Engineer: The target is a HIT domain-containing protein from Spongiibacter, possibly just one domain of it, and the binder is an antibody Fv.

Target sequence: MSDCIFCQIVAGQLPCHEVYRDDQLLCFMDIAPASNGHCLIIPHEHHDDIFTMSDTLLAAVNQFAGRLAPILKAHCQADGIGVHQLNGAAAGQTVFHYHMHLIPAYPGQSIQIHGRAQGDPQQLADNATALREALATGN

Starting Fv: VH: QITLKESGPTLVKPTQTLTLTCTFSGFSLSKVGIGVSWIRQPPGKALEWLASIYFKYINSNNPSLKSRLTVTKDTSKNQVVLTMTNMDPVDTATYYCARSEEKRNGGLGFDVWGQGTLVTVSS VL: DIQMTQSPSSLSTSVGDRVTITCRASQGIDTFVAWYQQKPGKAPKLLIYAASSLQSGVASRFSGSGSGTDFTFTISSLQPEDVATYFCQQVYDGTITFGQGTKLEIK

The predicted pose of the binder on its target:
């Protein structure tokens, strides 16, 4: 039995506020966001971290991040998008399924990757819907 | 058309092991986001979730019954099997299998159910 | 262990009336609630998922709302065929819990 919470989300055991899904990737809202609009991009395939990811899968993650980032920036009226990943416990990784964070950034606000409070469920749902719709229209 | 059907014994004695089979059609457990769950309902009482199985043998059991439950699947036969040990008269219930499909807005509900099978546990 | 407490346990009202049933979760569960209708001798039927999304093929008089801990299920205008027991259900932490049910009757 898998103990990976991201595998459980991919499988449909745990729910998420989905932004995007294709044959390789799932994107969903972080329920304890570092800032409003904080998203995660994960592969369906389980890899603990970057060290076993294929070049093709890494490219897919990065290409989708490039597509999502401007949409997320506009949606959140952010000044930038922080793109983060932590690979290995020594680097601060706490969920051992490869994931990339996209975090809206504003001047004078630091980003905390860990120890965050649970987000407002309605805001999480509204963000996911808006991002999903914007991705579908290609705008 | 999606269907599920429960099969197995309708009468077991206390302490015996119950084995129920859910045979389904019209979908595959090889797809992400789809699960099959076992849920029971004692006469006149609330539904109680027992166990679920998903893609790639991801499964979960009700913590209060975990030591008594095993759920397995045979994807070549479109079957999910529940095994429940040490049956007791309080386990008398209608046993259902049901399908879930993860929705984009985070919804997880059981959209298709079997007809259910009543299992009576008596000495 | 997430408990779902429904209110009321039974309700008797007239055709055409607005019906409201509530569920309270023992902790915050986001919007991850479903609502079911069950008629005697039948399996449950899914009506609402994700707190407010209507299942395909379900009449528009059924609706749901809420987030966090407090959830509401509404029938805007009760019809004779709506006589049933109604259940809420959560799936927040990978465990699945149902409310105890609300028996709906017509006066």
């Amino acid at each position: 039995m898998s103990d990976c919470i991201f595998c459980q989300i991919v499988a449909g055991q745990l729910p998420c506020h989905e932004v995007y899904r294709d044959d390789q990737l799932l994107c969903f809202m972080d329920i304890a966001p570092a800032s409003n609009g904080h998203c995660l991009i994960i592969p369906h395939e389980h890899h603990d971290d970057i060290f076993t990811m294929s070049d093709t899968l890494l490219a897919a993650v990065n290409q989708f991040a490039g597509r999502l980032a401007p949409i997320l920036k506009a949606h959140c009226q952010a000044d930038g998008i922080g793109v983060h990943q932590l690979n290995g416990a020594a680097a601060g990784q706490t969920v051992f399924h490869y994931h990339m964070h996209l975090i809206p950034a504003y001047p004078g606000q630091s980003i905390q990757i860990h120890g965050r409070a649970q987000g407002d469920p309605q805001q999480l749902a509204d963000n996911a819907t808006a991002l999903r719709e914007a991705l579908a229209t290609g705008n | 058309q999606i269907t599920l059907k429960e099969s197995g014994p309708t009468l077991v004695k206390p302490t015996q092991t119950l084995t129920l089979t859910c045979t389904f059609s019209g979908f595959s457990l090889s797809k992400v986001g789809i699960g099959v769950s076992w849920i029971r309902q004692p006469p006149g009482k609330a539904l109680e979730w027992l166990a679920s199985i998903y893609f790639k043998y991801i499964n979960s059991n009700n913590p209060s019954l975990k030591s008594r439950l095993t759920v397995t699947k045979d994807t070549s036969k479109n079957q999910v099997v529940l095994t429940m040990t040490n049956m007791d008269p309080v386990d008398t219930a209608t046993y259902y299998c049901a399908r879930s499909e993860e929705k984009r807005n985070g919804g997880l509900g059981f959209d298709v159910w079997g007809q259910g099978t009543l299992v009576t546990v008596s000495s | 262990d997430i408990q779902m407490t429904q209110s009321p346990s039974s309700l008797s009202t007239s055709v055409g009336d607005r019906v409201t049933i509530t569920c309270r979760a023992s902790q915050g569960i986001d919007t991850f609630v479903a609502w079911y209708q069950q008629k005697p001798g039948k399996a449950p039927k899914l009506l609402i998922y994700a707190a407010s999304s209507l299942q395909s093929g379900v009449a528009s008089r059924f609706s749901g709302s809420g987030s966090g801990t407090d959830f509401t299920f509404t029938i805007s205008s009760l019809q004779p065929e709506d006589v049933a027991t109604y259940f809420c259900q959560q799936v927040y932490d990978g465990t699945i819990t149902f409310g105890q049910g609300t028996k709906l009757e017509i006066k």

Where is the site?

Analyst: It centres on the target's N-terminal helix and following loop, roughly Cys7 to Glu18, with a helix around Pro121 alongside. All structures and binding effects here are model predictions, not experimental results. Numbering runs sequentially along each chain rather than by an antibody scheme.

Engineer: How does VL p.Asp30Lys, in CDR-L1, fare?

Analyst: It ranks far worse than the start. VL Asp30 hydrogen-bonds to target His17 and rests against that ring and Pro121. With lysine, the Fv has no reliable placement on the target. A long, positive side chain probably cannot replace a short hydrogen-bond acceptor there.

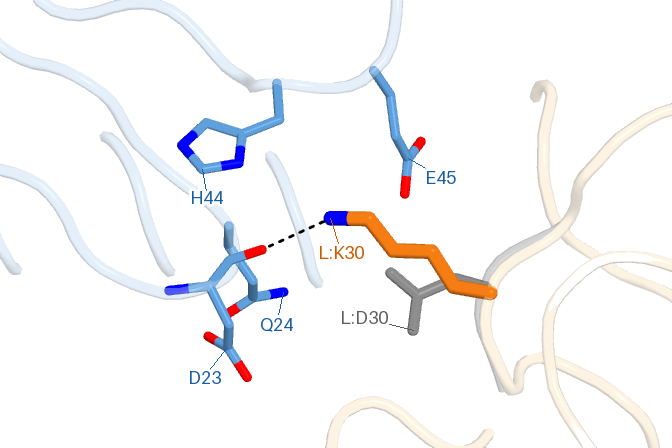
VL p.Asp30Lys, with the old binder overlaid on the new pose, shows the old side chain in gray, the new in orange, and target Asp23, Gln24, His44 and Glu45 in blue. Dashes in these pictures mark polar contacts in a single prediction; the text follows the consensus of the predictions, so the two can differ.

Engineer: What about VH p.Phe55Glu, in CDR-H2?

Analyst: The ranking is about the same, so the start remains the running best. The phenylalanine only grazes target Ala11, and glutamate finds no lasting partner. VH Ile58 also loses its contact with Ala11. The ring seems to contribute little in this design.

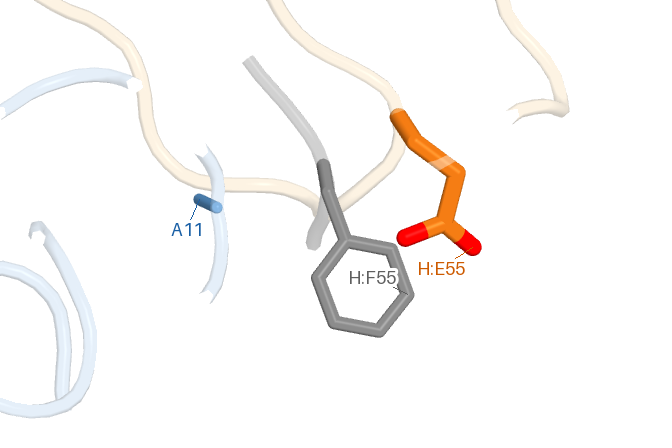
VH p.Phe55Glu is shown beside target Ala11.

Engineer: And VL p.Asp93Trp, in CDR-L3?

Analyst: That candidate ranks far worse. The aspartate merely brushes target Leu14, yet with tryptophan the predicted complex becomes uncertain. So light a contact hardly explains the drop; the indole may crowd the interface or disturb the loop.

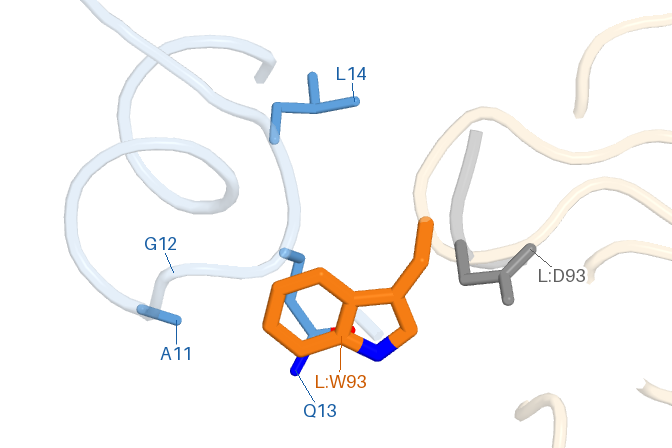
VL p.Asp93Trp appears with target Ala11 through Leu14, the old binder overlaid on the new pose.

Engineer: What happens with VH p.Gly33Arg, in CDR-H1?

Analyst: It also ranks far worse. VH Gly33 shares a backbone hydrogen bond with target Ala11, while the arginine variant has no dependable pose. Such a close approach of main chains may leave no room for a large side chain.

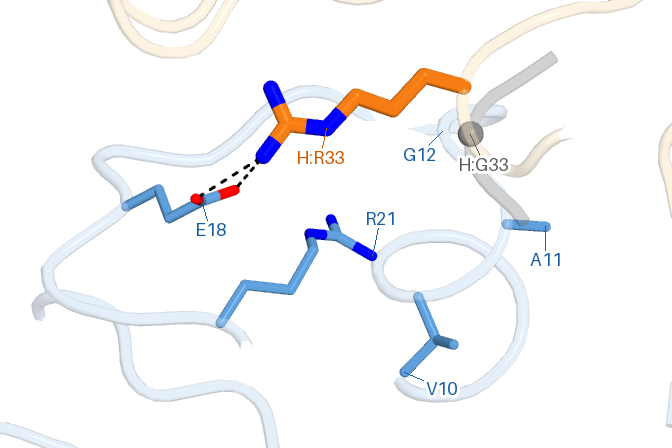
VH p.Gly33Arg is drawn with target Val10, Ala11, Gly12, Glu18 and Arg21.

Engineer: How does VH p.Glu102Ser, in CDR-H3, compare?

Analyst: It ranks better and becomes the running best. Glutamate lies against target Gly12, hydrogen-bonds to its backbone and forms a salt bridge with Arg21, but also sits near the target's negative Glu18. Serine only skims Gly12 and Arg21, while VH Tyr57 gains contact with target Met1. Relief from charge repulsion, or from the cost of burying a carboxylate, may outweigh the lost bonds.

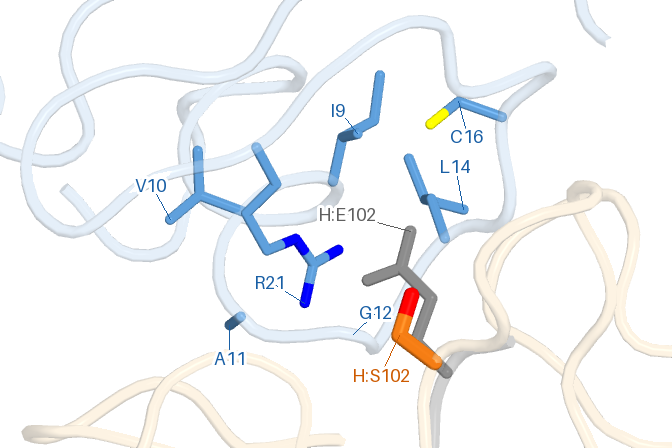
VH p.Glu102Ser is shown among target residues including Gly12, Leu14 and Arg21.

Engineer: With that serine carried forward, what does VL p.Asp30Ser do?

Analyst: The candidate ranks far worse. In place of aspartate's hold on target His17 and Pro121, there is no trustworthy arrangement of the complex. Serine is small and polar, but presumably lacks the reach or charge this position needs.

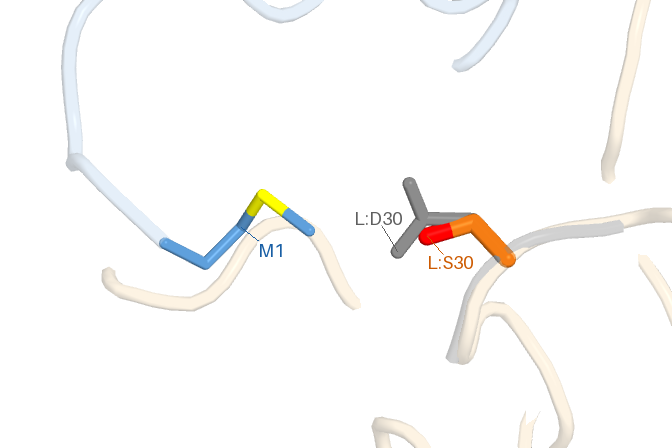
VL p.Asp30Ser appears with target Met1, the old binder overlaid on the new pose.

Engineer: And VH p.Tyr57Asn, in CDR-H2?

Analyst: It ranks about level, so tyrosine stays. The ring's contact with target Met1 gives way to a faint touch on Ser2. Meanwhile VH Phe55 settles against target Ala11, and VH Ile58 loses target Gln13. The contact at the target's very tip looks dispensable.

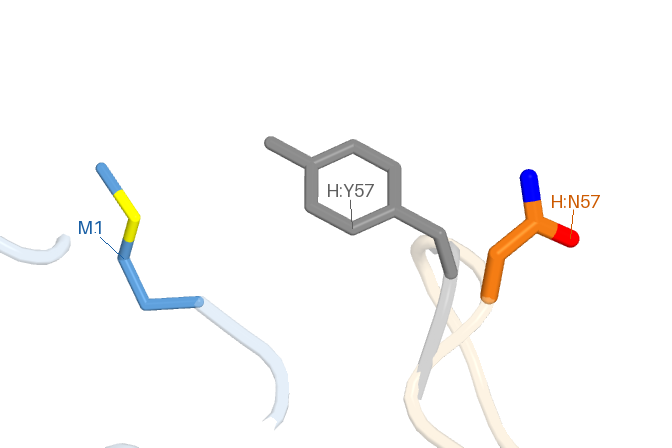
VH p.Tyr57Asn is drawn with target Met1.

Engineer: Where does VH p.Leu108Tyr, in CDR-H3, land?

Analyst: Roughly even with the running best, which keeps leucine. Leucine sits against target Gly12, whereas tyrosine hydrogen-bonds to the backbone of target Gln13. That looks like a fair exchange of nonpolar contact for a polar one.

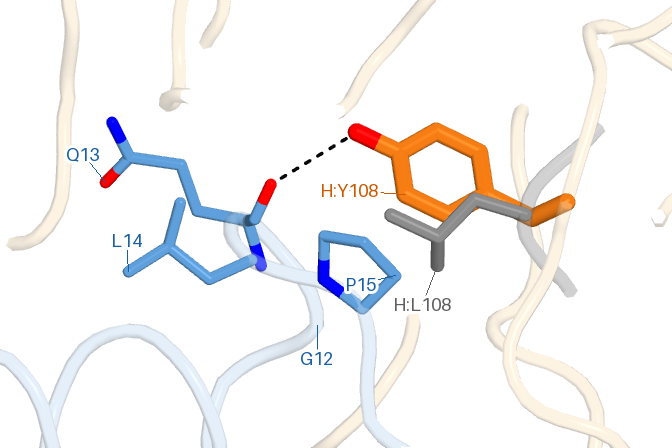
VH p.Leu108Tyr is shown with target Gly12 through Pro15.

Engineer: What about VL p.Phe32Glu, in CDR-L1?

Analyst: This swap ranks far worse. The phenyl ring covers target Pro15, Cys16 and His17, and with glutamate no credible pose emerges. A flexible, charged group is probably a poor substitute for a flat nonpolar face against proline and histidine rings.

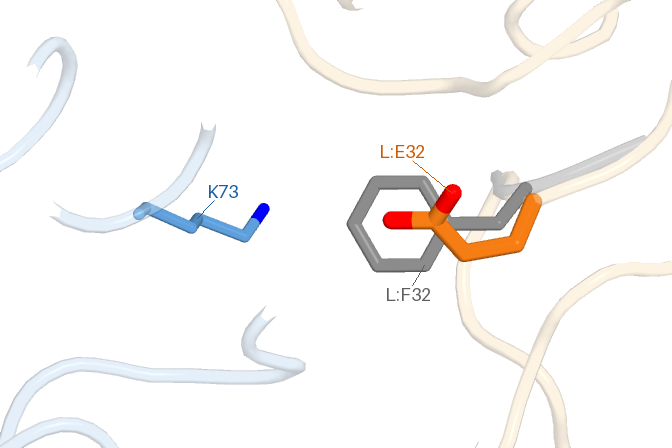
VL p.Phe32Glu appears with target Lys73, the old binder overlaid on the new pose.

Engineer: And VL p.Phe32Tyr at the same position?

Analyst: It ranks far worse too. Tyrosine still meets target Pro15 and His17, and adds a hydrogen bond to His17, but loses Cys16. The hydroxyl may shift the ring or be costly to bury. Together, the two swaps suggest a preference for a purely nonpolar ring.

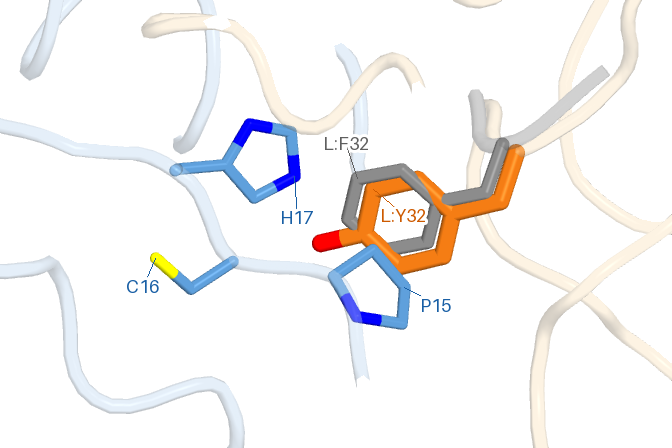
VL p.Phe32Tyr is drawn with target Pro15, Cys16 and His17.

Engineer: How does the neighbouring swap, VL p.Thr31Asn, do?

Analyst: It ranks better and joins VH Ser102 in the running best. Both side chains lightly touch target His17 and Pro121, and asparagine also just reaches Ala125. Elsewhere, VH Asn105 gains a backbone hydrogen bond with target Glu18, and VH Tyr57 leaves target Met1. The benefit may come from a subtle reseating of the Fv, since the local contacts remain faint.

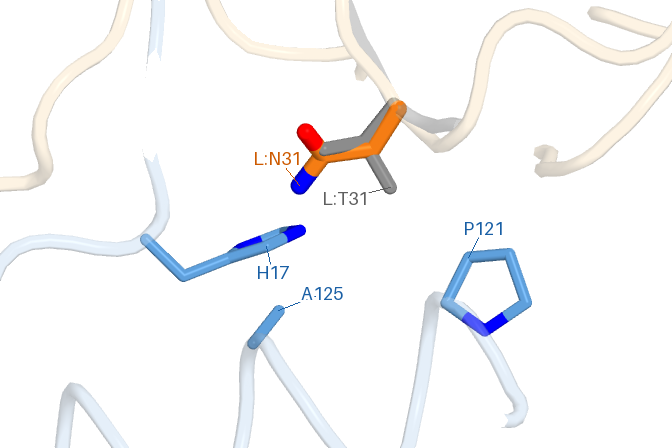
VL p.Thr31Asn is shown with target His17, Pro121 and Ala125.

Engineer: On that background, what comes of VL p.Asp30Thr?

Analyst: A far worse ranking. Aspartate engages target His17 and Pro121 as before, whereas threonine leaves the Fv's placement unresolved. With lysine, serine and threonine all falling short, the carboxylate's bond to the histidine is the likely requirement.

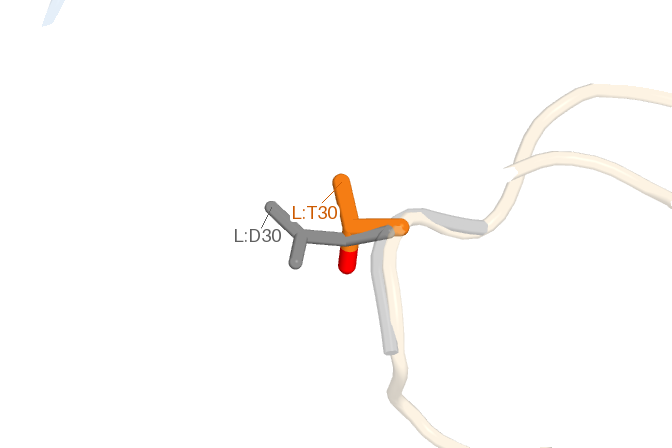
VL p.Asp30Thr is shown with the old binder overlaid on the new pose and no target residue near enough to draw.

Engineer: What does VH p.Tyr54Phe, in CDR-H2, give?

Analyst: It ranks far worse. Either ring lies along target Ala11, Gly12 and Gln13. VH Asn105 loses its backbone bond to target Glu18, and VH Leu108 loses target Leu14, but VH Asn59, Ser60 and Arg104 gain hydrogen bonds to target Ser2, Gln13 and Arg132, respectively. The hydroxyl appears to matter, though these mixed changes do not explain why.

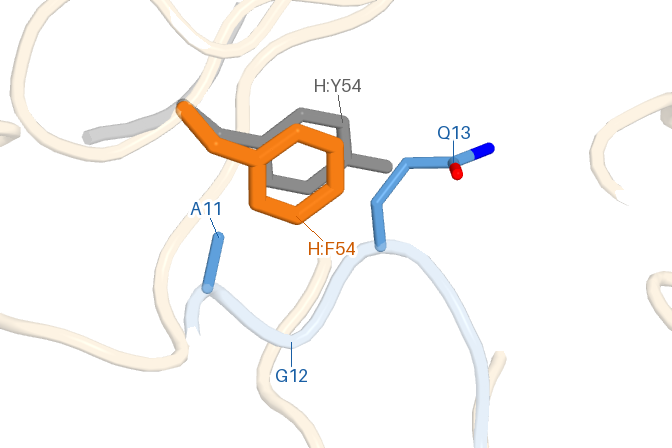
VH p.Tyr54Phe is drawn with target Ala11, Gly12 and Gln13.

Engineer: And VL p.Ile96Trp, in CDR-L3?

Analyst: This candidate ranks better and takes over as the running best. Isoleucine has no consistent contact with the target, while tryptophan just reaches Gly12 and Gln13. VH Val32 also gains contact with target His44. The larger ring may fill space beside the target loop and steady the nearby antibody loops.

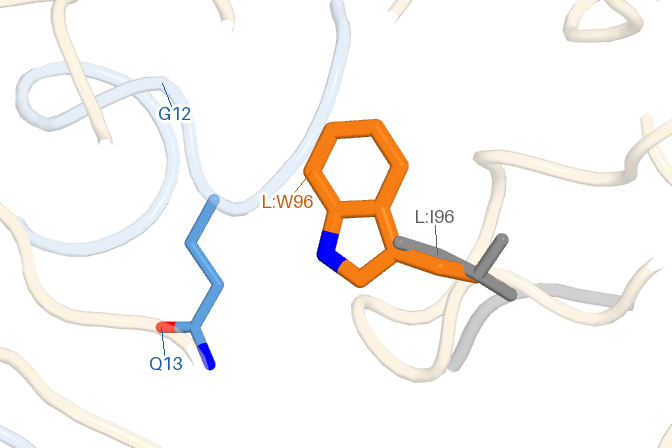
VL p.Ile96Trp appears with target Gly12 and Gln13.

Engineer: How about VL p.Asn31Gln, in CDR-L1?

Analyst: The ranking is essentially unchanged, and asparagine stays. Its glancing contacts with target His17, Pro121 and Ala125 give way to a hydrogen bond with target Gln122. That bond may offer little over the ones an amide already makes with water.

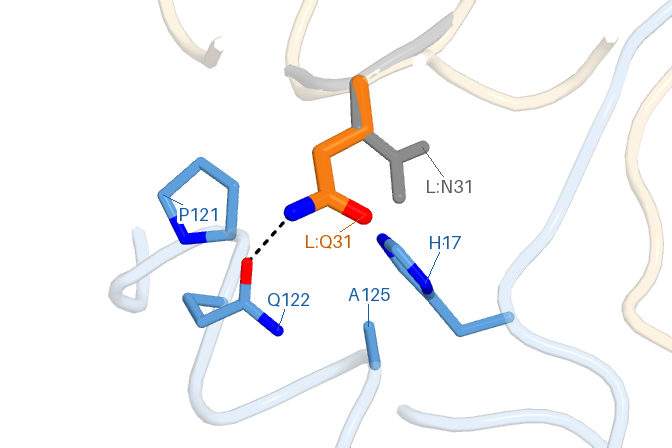
VL p.Asn31Gln is shown with target His17, Pro121, Gln122 and Ala125.

Engineer: Which design is best overall?

Analyst: The one combining VH p.Glu102Ser, VL p.Thr31Asn and VL p.Ile96Trp. It ranks far better than the start, and its interface is predicted with confidence.

Its sequences are: VH: QITLKESGPTLVKPTQTLTLTCTFSGFSLSKVGIGVSWIRQPPGKALEWLASIYFKYINSNNPSLKSRLTVTKDTSKNQVVLTMTNMDPVDTATYYCARSESKRNGGLGFDVWGQGTLVTVSS VL: DIQMTQSPSSLSTSVGDRVTITCRASQGIDNFVAWYQQKPGKAPKLLIYAASSLQSGVASRFSGSGSGTDFTFTISSLQPEDVATYFCQQVYDGTWTFGQGTKLEIK

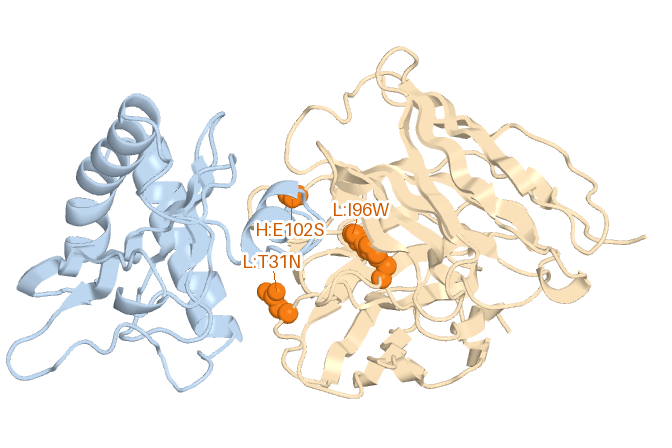
The whole final complex shows the target in pale blue and the binder in pale orange, with side chains that differ from the start as orange spheres.

Engineer: So what does this target want from a binder?

Analyst: The predictions favor close backbone pairing: VH Gly33 with target Val10 and Ala11, VH Ile34 with target Ala11, and VH Asn105 and Gly106 with target Glu18 and Cys16, respectively. Around that, they favor a carboxylate at VL Asp30 for target His17, a nonpolar ring at VL Phe32 over target Pro15 to His17, and VH Tyr54, hydroxyl included, along target Ala11 to Gln13.

Where contact is lighter, they prefer a small neutral residue at VH 102, an amide at VL 31 and a large aromatic at VL 96. VH 55, 57 and 108 tolerate the swaps tried. They argue against bulk at VH Gly33, tryptophan at VL Asp93 and an acid near target Glu18. Even exchanging phenylalanine and tyrosine at VL 32 or VH 54 carries a large predicted cost.